# Fitting a helical minibinder to a carrier domain

A surface that mixes oily and charged side chains poses a chemical problem: a binder has to cover the nonpolar groups without stripping water from charges that are left with no partner. The target here, a carrier domain-containing protein from Actinomycetes, presented such a site, with leucine, valine, alanine and proline lying near serine, arginine and glutamate.

Target sequence: MGELGAAWPPCRNRPWPRPAGERSGGGAVPAGGEDGLSGELLSVWRQLFGFTVGVSDSFWELGGNSLLAVRMASLMRERGLPSLHPRLLYLNPTVRQLAVALRG

Starting minibinder, 74 residues: SLEELLEELARNPDVDIEEFGFWFIMIYRYLRENMGEEALRRFVEIFRRILRKYFGLSDEEIEEMIEELLREVQ

Predicted starting complex, target first:
Amino acid sequence: MGELGAAWPPCRNRPWPRPAGERSGGGAVPAGGEDGLSGELLSVWRQLFGFTVGVSDSFWELGGNSLLAVRMASLMRERGLPSLHPRLLYLNPTVRQLAVALRG
Amino acid sequence: SLEELLEELARNPDVDIEEFGFWFIMIYRYLRENMGEEALRRFVEIFRRILRKYFGLSDEEIEEMIEELLREVQ
Repeated sequence: MGELGAAWPPCRNRPWPRPAGERSGGGAVPAGGEDGLSGELLSVWRQLFGFTVGVSDSFWELGGNSLLAVRMASLMRERGLPSLHPRLLYLNPTVRQLAVALRG
Repeated sequence: SLEELLEELARNPDVDIEEFGFWFIMIYRYLRENMGEEALRRFVEIFRRILRKYFGLSDEEIEEMIEELLREVQ
């Protein structure tokens, strides 16, 4: 928590929300051509939330918000992943859904 | 920082001004529900600066866009 906040007062000291640890990851990894993108998205979400997530976990139910979504878009760009349009995250809130939407 | 993250989005050639406006709406609603008026004012100031620097809008075009976006977040 010692990061200089780019965040506004009063949120500069707010930790990222975190659900109970028992719910980290749970779905089977989908087979097929989405494994690479899905794997990268799972890694990005693990970095964002601080715990392992499953492909069927909802970004919003995990405690995601608009600021975290902006950070997600930045991390995806750093990794050379497809650009995240925020409408796609609203319509496809799980890694499984989002990976399909980003492919095509 | 939020400003740095928004600058990275604006530098991305795949992000056009309409998509950037959608990011505004999502962030503004979050800040309004979770933060105070100071956070909103600072966010809008950052957004204006980025529109000017990365999208080349005039002050009048920026004001018009902000007014339109604020109507959409009602």

All structures and binding effects described here were inferred by computation, not observed in experiments. Each mutant was made from the best design available at that point, called the parent sequence, and was compared with it. Replacements always refer to the binder.

## The contact helices and the scaffold

The first mutant carried L2A, shortening a helix 1 leucine that rested against target L67. Predicted binding went down, and the parent sequence was kept. The mutant could not be placed reliably on the target, so its contacts were unknown, but alanine may have been too short to cover the target leucine.

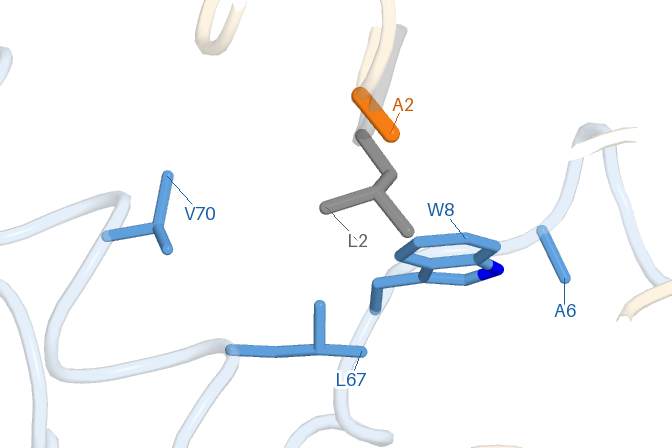
L2A is shown near target A6, W8, L67 and V70, with the old side chain gray, the new one orange and target residues blue. The close-ups each come from a single predicted structure, whose polar contacts are dashed; the text counts only contacts that most of the models share.

L40S put a small polar residue in helix 3, where the leucine had no lasting contact with the target. Modelled affinity after the replacement was about unchanged, and it was not adopted. The binder shifted, but serine also stayed clear of the target, suggesting that this position contributed little to recognition.

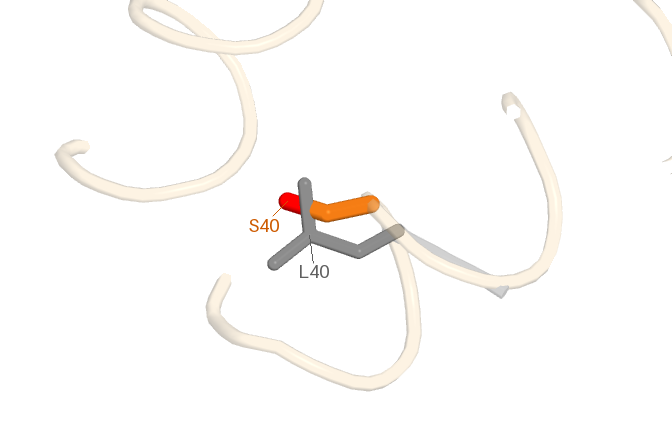
L40S is shown with the old binder laid onto the new pose and no target residue close enough to draw.

E8N, F22M and E38R came together. In helix 1, E8 had hydrogen-bonded to target S74 while lying near the like charge of target E78. In helix 2, F22 had leaned on target P86, R87 and Y90, whereas E38 in helix 3 had no regular partner. Set against this mutant, the parent sequence was expected to remain the better binder. No dependable arrangement emerged, and the loss could not be assigned to any one replacement.

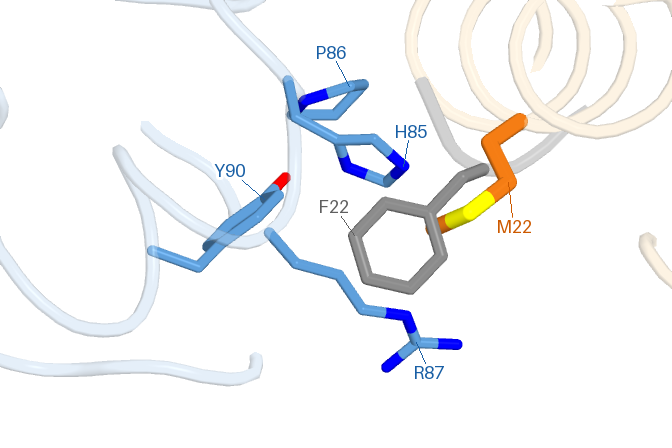
F22M is shown with target H85, P86, R87 and Y90.

The next mutant combined L2V with E19F and I27L in helix 2. L2 had touched target L67, E19 had met target H85 and P86, and I27 had covered target L67 and V70. When it came to this trio, computed binding got worse, so it was dropped. Its placement was uncertain. Altered branching at positions 2 and 27 could have spoiled the fit, as could an aromatic ring in place of the acid at 19.

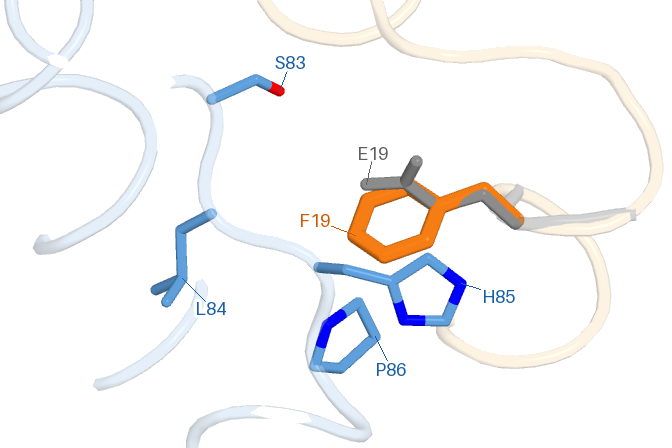
E19F is shown with target S83, L84, H85 and P86, the mutant laid onto the earlier design's pose.

R42K exchanged one positive residue for another in helix 3, at a position without persistent target contacts. Within the binder, this change did little to predicted affinity, and arginine stayed. That seemed reasonable for a conservative swap, although the model left the mutant's position on the target in doubt.

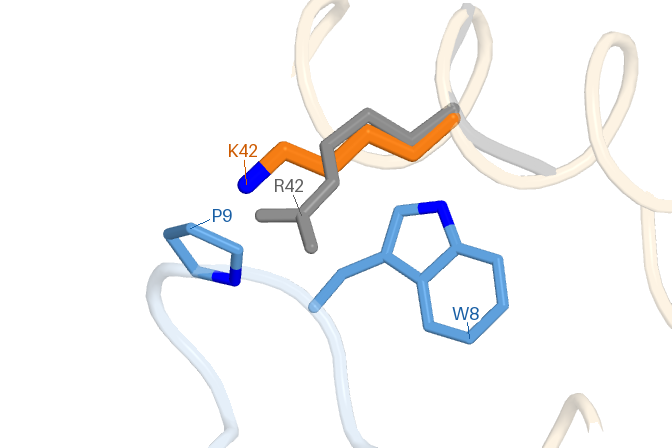
R42K is shown with target W8 and P9, the mutant laid onto the earlier design's pose.

## Helix 1, its loop and the face of helix 2

L5D, N12D and Y30F changed three contacting residues. L5 in helix 1 had lain against target V70 and R71. N12, in the following loop, had touched target R77 and hydrogen-bonded to target S83, while Y30 in helix 2 had covered target N65, S66 and L67. Together, the replacements pushed predicted binding sharply upward, and this mutant became the parent sequence.

In the shifted complex, D5 formed a salt bridge with target R71 and a hydrogen bond with target S74. D12 kept the bond to target S83 and added a salt bridge with target R77, while F30 touched the same residues as the tyrosine had. Binder E8 also settled against target R77, and binder L9 against target A73. Pairing acids with the target's arginines was a plausible source of the gain, but none of the three replacements was tested alone.

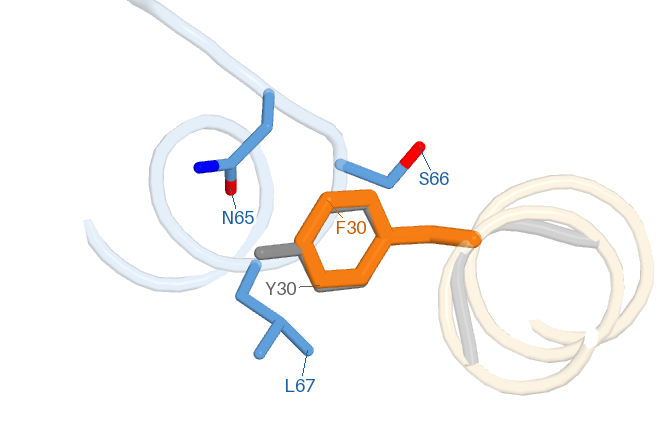
Y30F is shown with target N65, S66 and L67, the old binder laid onto the new pose.

E19K reversed the charge of a helix 2 glutamate that now hydrogen-bonded to target H85 and rested on both H85 and P86. Computed binding fell steeply, and glutamate was retained. The mutant had no trustworthy bound position. Lysine's side chain cannot accept a hydrogen bond as a carboxylate can, and its charge may have been unwelcome near target H85 and R87.

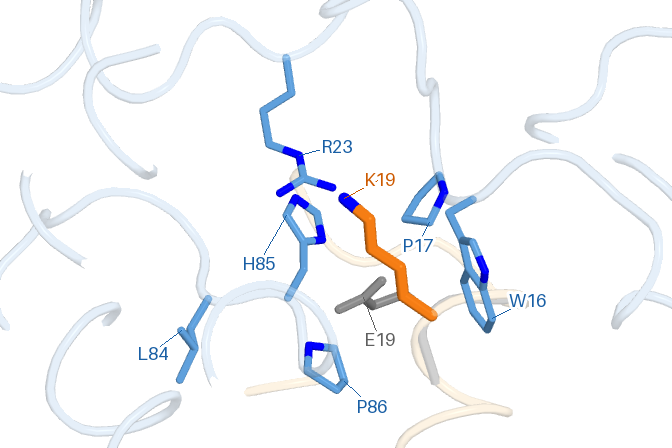
E19K is shown with target W16, P17, R23, L84, H85 and P86, the mutant laid onto the earlier design's pose.

D16A and E18Q removed two nearby acids. D16, in the loop, had no consistent target partner, and E18, in helix 2, sat near the like charge of target E3. Expected affinity afterward was much the same, so neither was kept. The binder moved and Q18 met target W8, while A16 remained unengaged. Any relief of charge repulsion was apparently small or offset elsewhere.

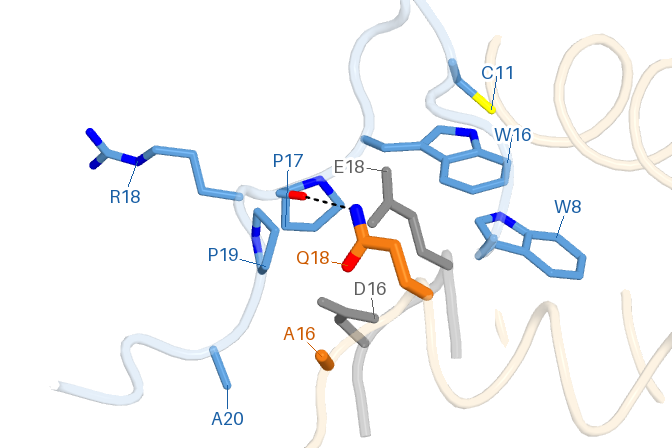
E18Q and D16A are shown with target W8, C11 and the stretch from W16 to A20.

W23I replaced the helix 2 tryptophan that spanned target A69, V70, A73 and P86. The parent sequence was predicted to outperform this mutant and stayed in place. Isoleucine reached only target P86. As the binder shifted, its D14 gained a backbone hydrogen bond with target H85, its E19 formed a salt bridge with target R87, and its F22 touched that same arginine. These additions apparently could not make up for the broad nonpolar cover of the indole ring.

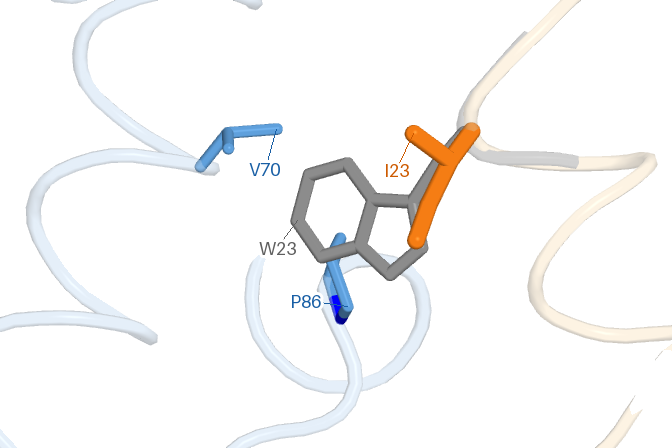
W23I is shown with target V70 and P86, the old binder laid onto the new pose.

F22M was next combined with M65F and E72M in helix 4. In this parent sequence, F22 touched target W16 and P86, M65 touched target W8, and E72 had no stable contact. For this combination, modelled binding stayed about where it was, and nothing was carried forward. With the binder repositioned, M22 only grazed target P86 and R87, and neither helix 4 residue held on to the target. The lost contacts may have been dispensable, though opposing effects could have cancelled.

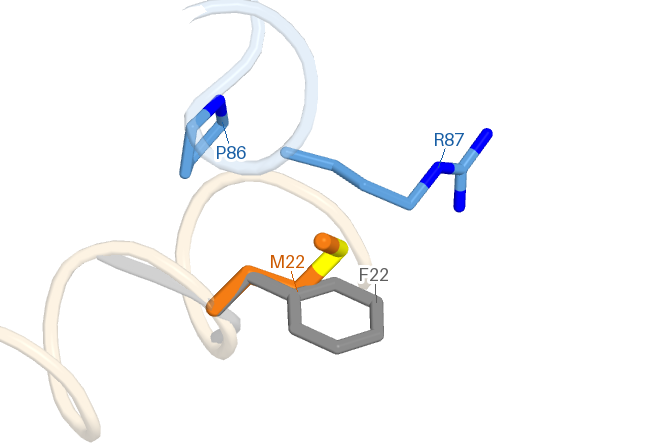
F22M is shown with target P86 and R87, the old binder laid onto the new pose.

W23T placed a small polar side chain where tryptophan covered target A69, V70, A73 and P86. The change decreased the binder's predicted affinity and was discarded. The binder took up a different orientation, with threonine just brushing target V70 and P86. Since both isoleucine and threonine had fallen short, the position seemed to need size and a broad face as well as nonpolar character.

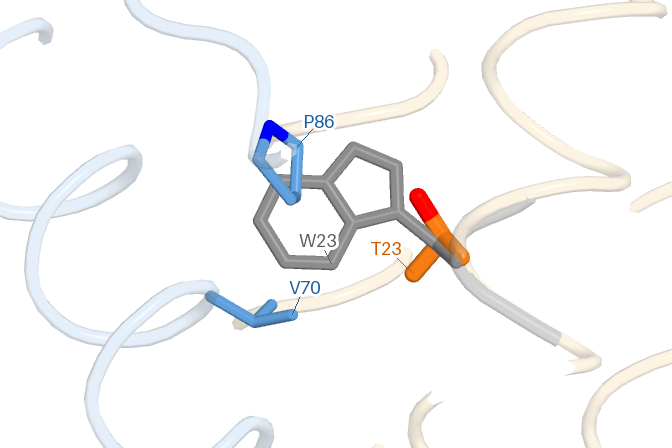
W23T is shown with target V70 and P86, the old binder laid onto the new pose.

D5Q, E18K and F30M followed. D5 had paired with target R71 and hydrogen-bonded to target S74, E18 had been near target E3, and F30 had lain over target N65, S66 and L67. The set drove computed binding far downward and was rejected. No reliable complex was available to explain why. Losing the salt bridge at 5 or the ring at 30 offered likely reasons, but the charge reversal at 18 could also have contributed.

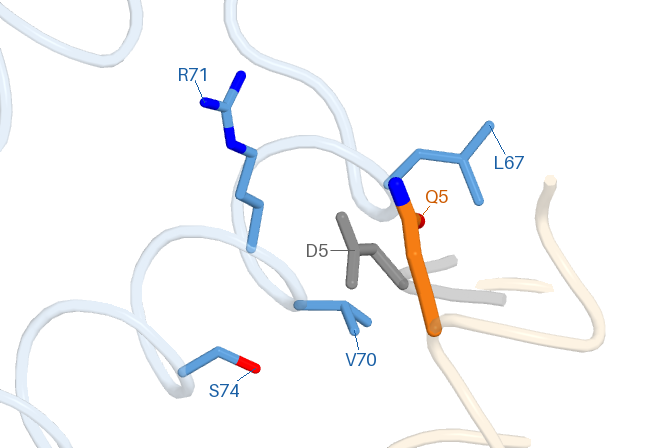
D5Q is shown with target L67, V70, R71 and S74.

## Along the target helix and around the rim

L9V trimmed a helix 1 leucine that contacted target A73. Predicted binding went up by a large margin, making this mutant the parent sequence. Valine still touched target A73, and the binder shifted so that its D5 also reached target V70. The shorter side chain may have let the helices seat together more snugly, although the modest change in contacts did not fully explain so large a gain.

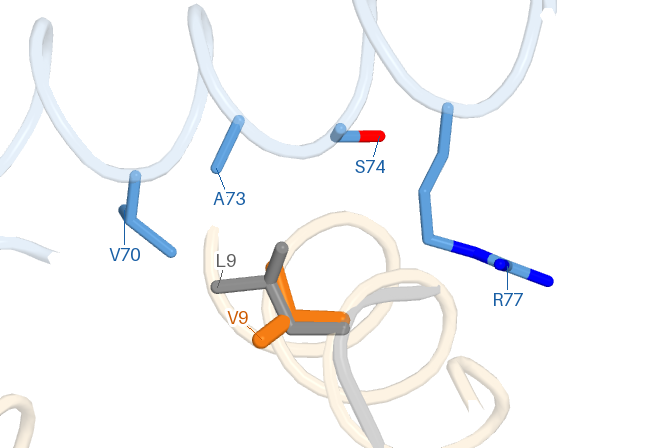
L9V is shown with target V70, A73, S74 and R77, the old binder laid onto the new pose.

E33R and M35V altered helix 2 and the loop after it, where neither original residue had engaged the target steadily. Computed affinity after the pair was essentially unchanged, and the parent sequence stood. R33 came near the like charge of target R12, and V35 found no partner. Water may have screened the repulsion at this edge of the site.

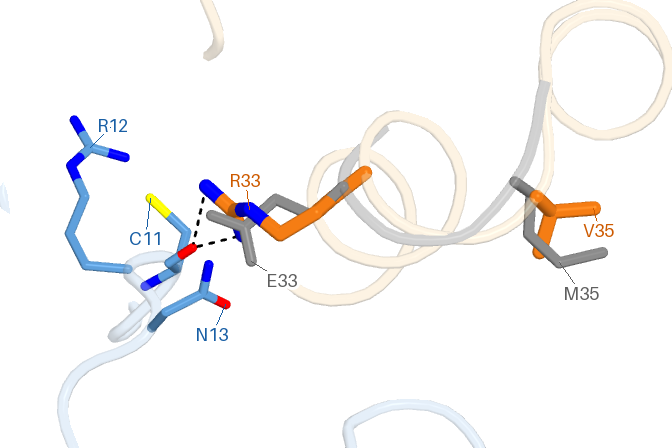
E33R and M35V are shown with target C11, R12 and N13.

Another mutant joined L2A, E8R and E33N. L2 had rested on target L67, and E33 had no regular contact. E8 had touched target S74 and R77, making a salt bridge and a backbone hydrogen bond with the arginine while remaining near target E78. With these replacements made, the parent sequence was still expected to bind better, and it was retained.

In the shifted complex, R8 formed a salt bridge with target E78 and a hydrogen bond with target S74, while N33 stayed free. However, A2 met target W8 instead of L67, and binder L31 also lost touch with target L67. Uncovering that leucine was a plausible cost, consistent with the earlier result for L2A alone, so the value of arginine at 8 remained unresolved.

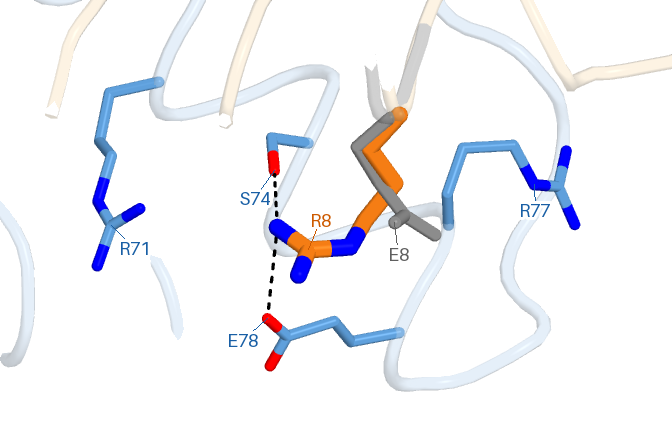
E8R is shown with target R71, S74, R77 and E78, the old binder laid onto the new pose.

E8N and F22M were then tried as a pair. E8 still lay against target S74, bridged to target R77 and close to target E78, while F22 contacted target W8, P86 and R87. As for this pair, modelled binding got better, and the mutant became the parent sequence.

N8 hydrogen-bonded to target S74 and E78 and kept the backbone bond with target R77, while M22 lay against target W8 and H85. The binder shifted, its R11 gaining a backbone hydrogen bond with target R77 and its E19 losing the hydrogen bond to target H85. A neutral amide may have suited a spot flanked by opposite charges, though neither replacement was isolated. The same pair had fared poorly alongside E38R in the starting design, so either that third replacement or the different parent sequence probably mattered.

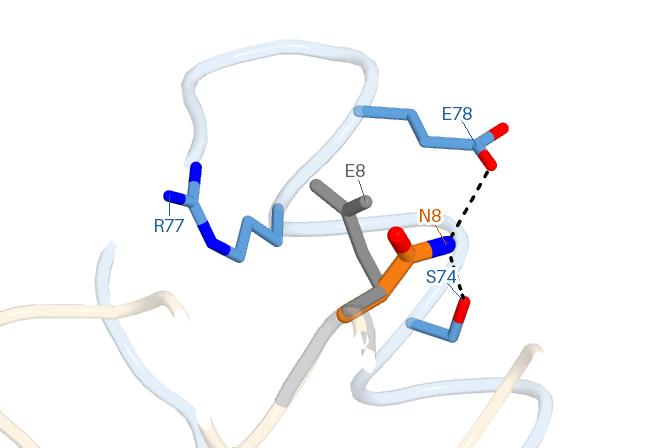
E8N is shown with target S74, R77 and E78, the old binder laid onto the new pose.

E72R reversed a helix 4 charge that had no sustained contact with the target. The change left the binder's predicted affinity about the same and was not adopted. Although the binder moved, arginine found no lasting partner either, suggesting that this position lay outside the working interface.

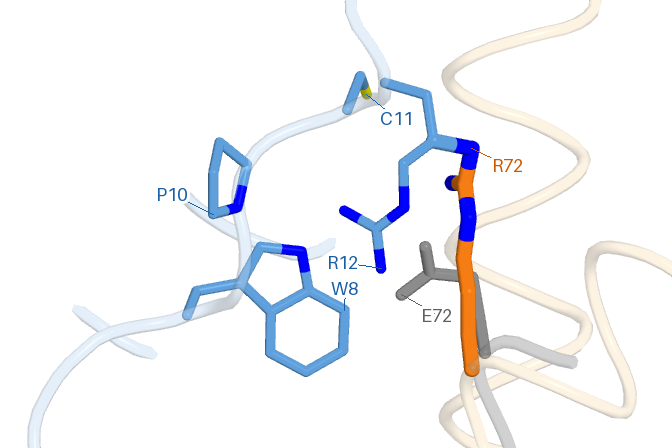
E72R is shown with target W8, P10, C11 and R12.

## The interface as a whole

The best design carried L5D, E8N, L9V, N12D, F22M and Y30F. It was predicted to bind far better than the starting minibinder, and its interface was modelled with confidence.

Final sequence: SLEEDLENVARDPDVDIEEFGMWFIMIYRFLRENMGEEALRRFVEIFRRILRKYFGLSDEEIEEMIEELLREVQ

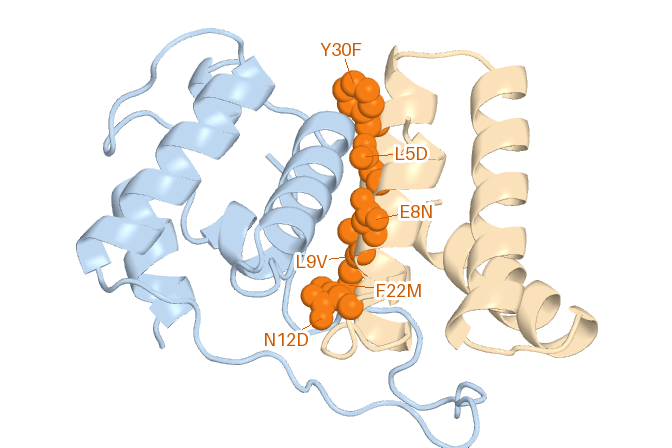
The whole final complex is shown with the target pale blue, the binder pale orange and the side chains that differ from the start as orange spheres.

The predictions favored a nonpolar center built around binder W23, whose large ring covered target A69, V70, A73 and P86. Around it, binder L2, F30 and L31 enclosed target L67, binder L6 and I27 met target V70, and binder M26 lay against target S66 and P86. Opposite target A73, compact valine was strongly preferred to leucine at position 9.

Along the polar edge, the favored design placed aspartates at 5 and 12, facing target R71 and R77, and asparagine at 8, bonding to target S74 and E78. These residues, like M22 and F30, were supported only in combination. Glutamate remained the preferred residue at 19, beside target H85 and P86.

The predictions argued against shrinking binder W23 or L2 and against lysine at 19, and they gave reason for caution about giving up the acid at 5 together with the ring at 30. Mutants confined to the rim or scaffold made little difference. What this target appeared to want was close nonpolar cover from helices 1 and 2, bordered by side chains matched to its charges and hydrogen-bonding groups.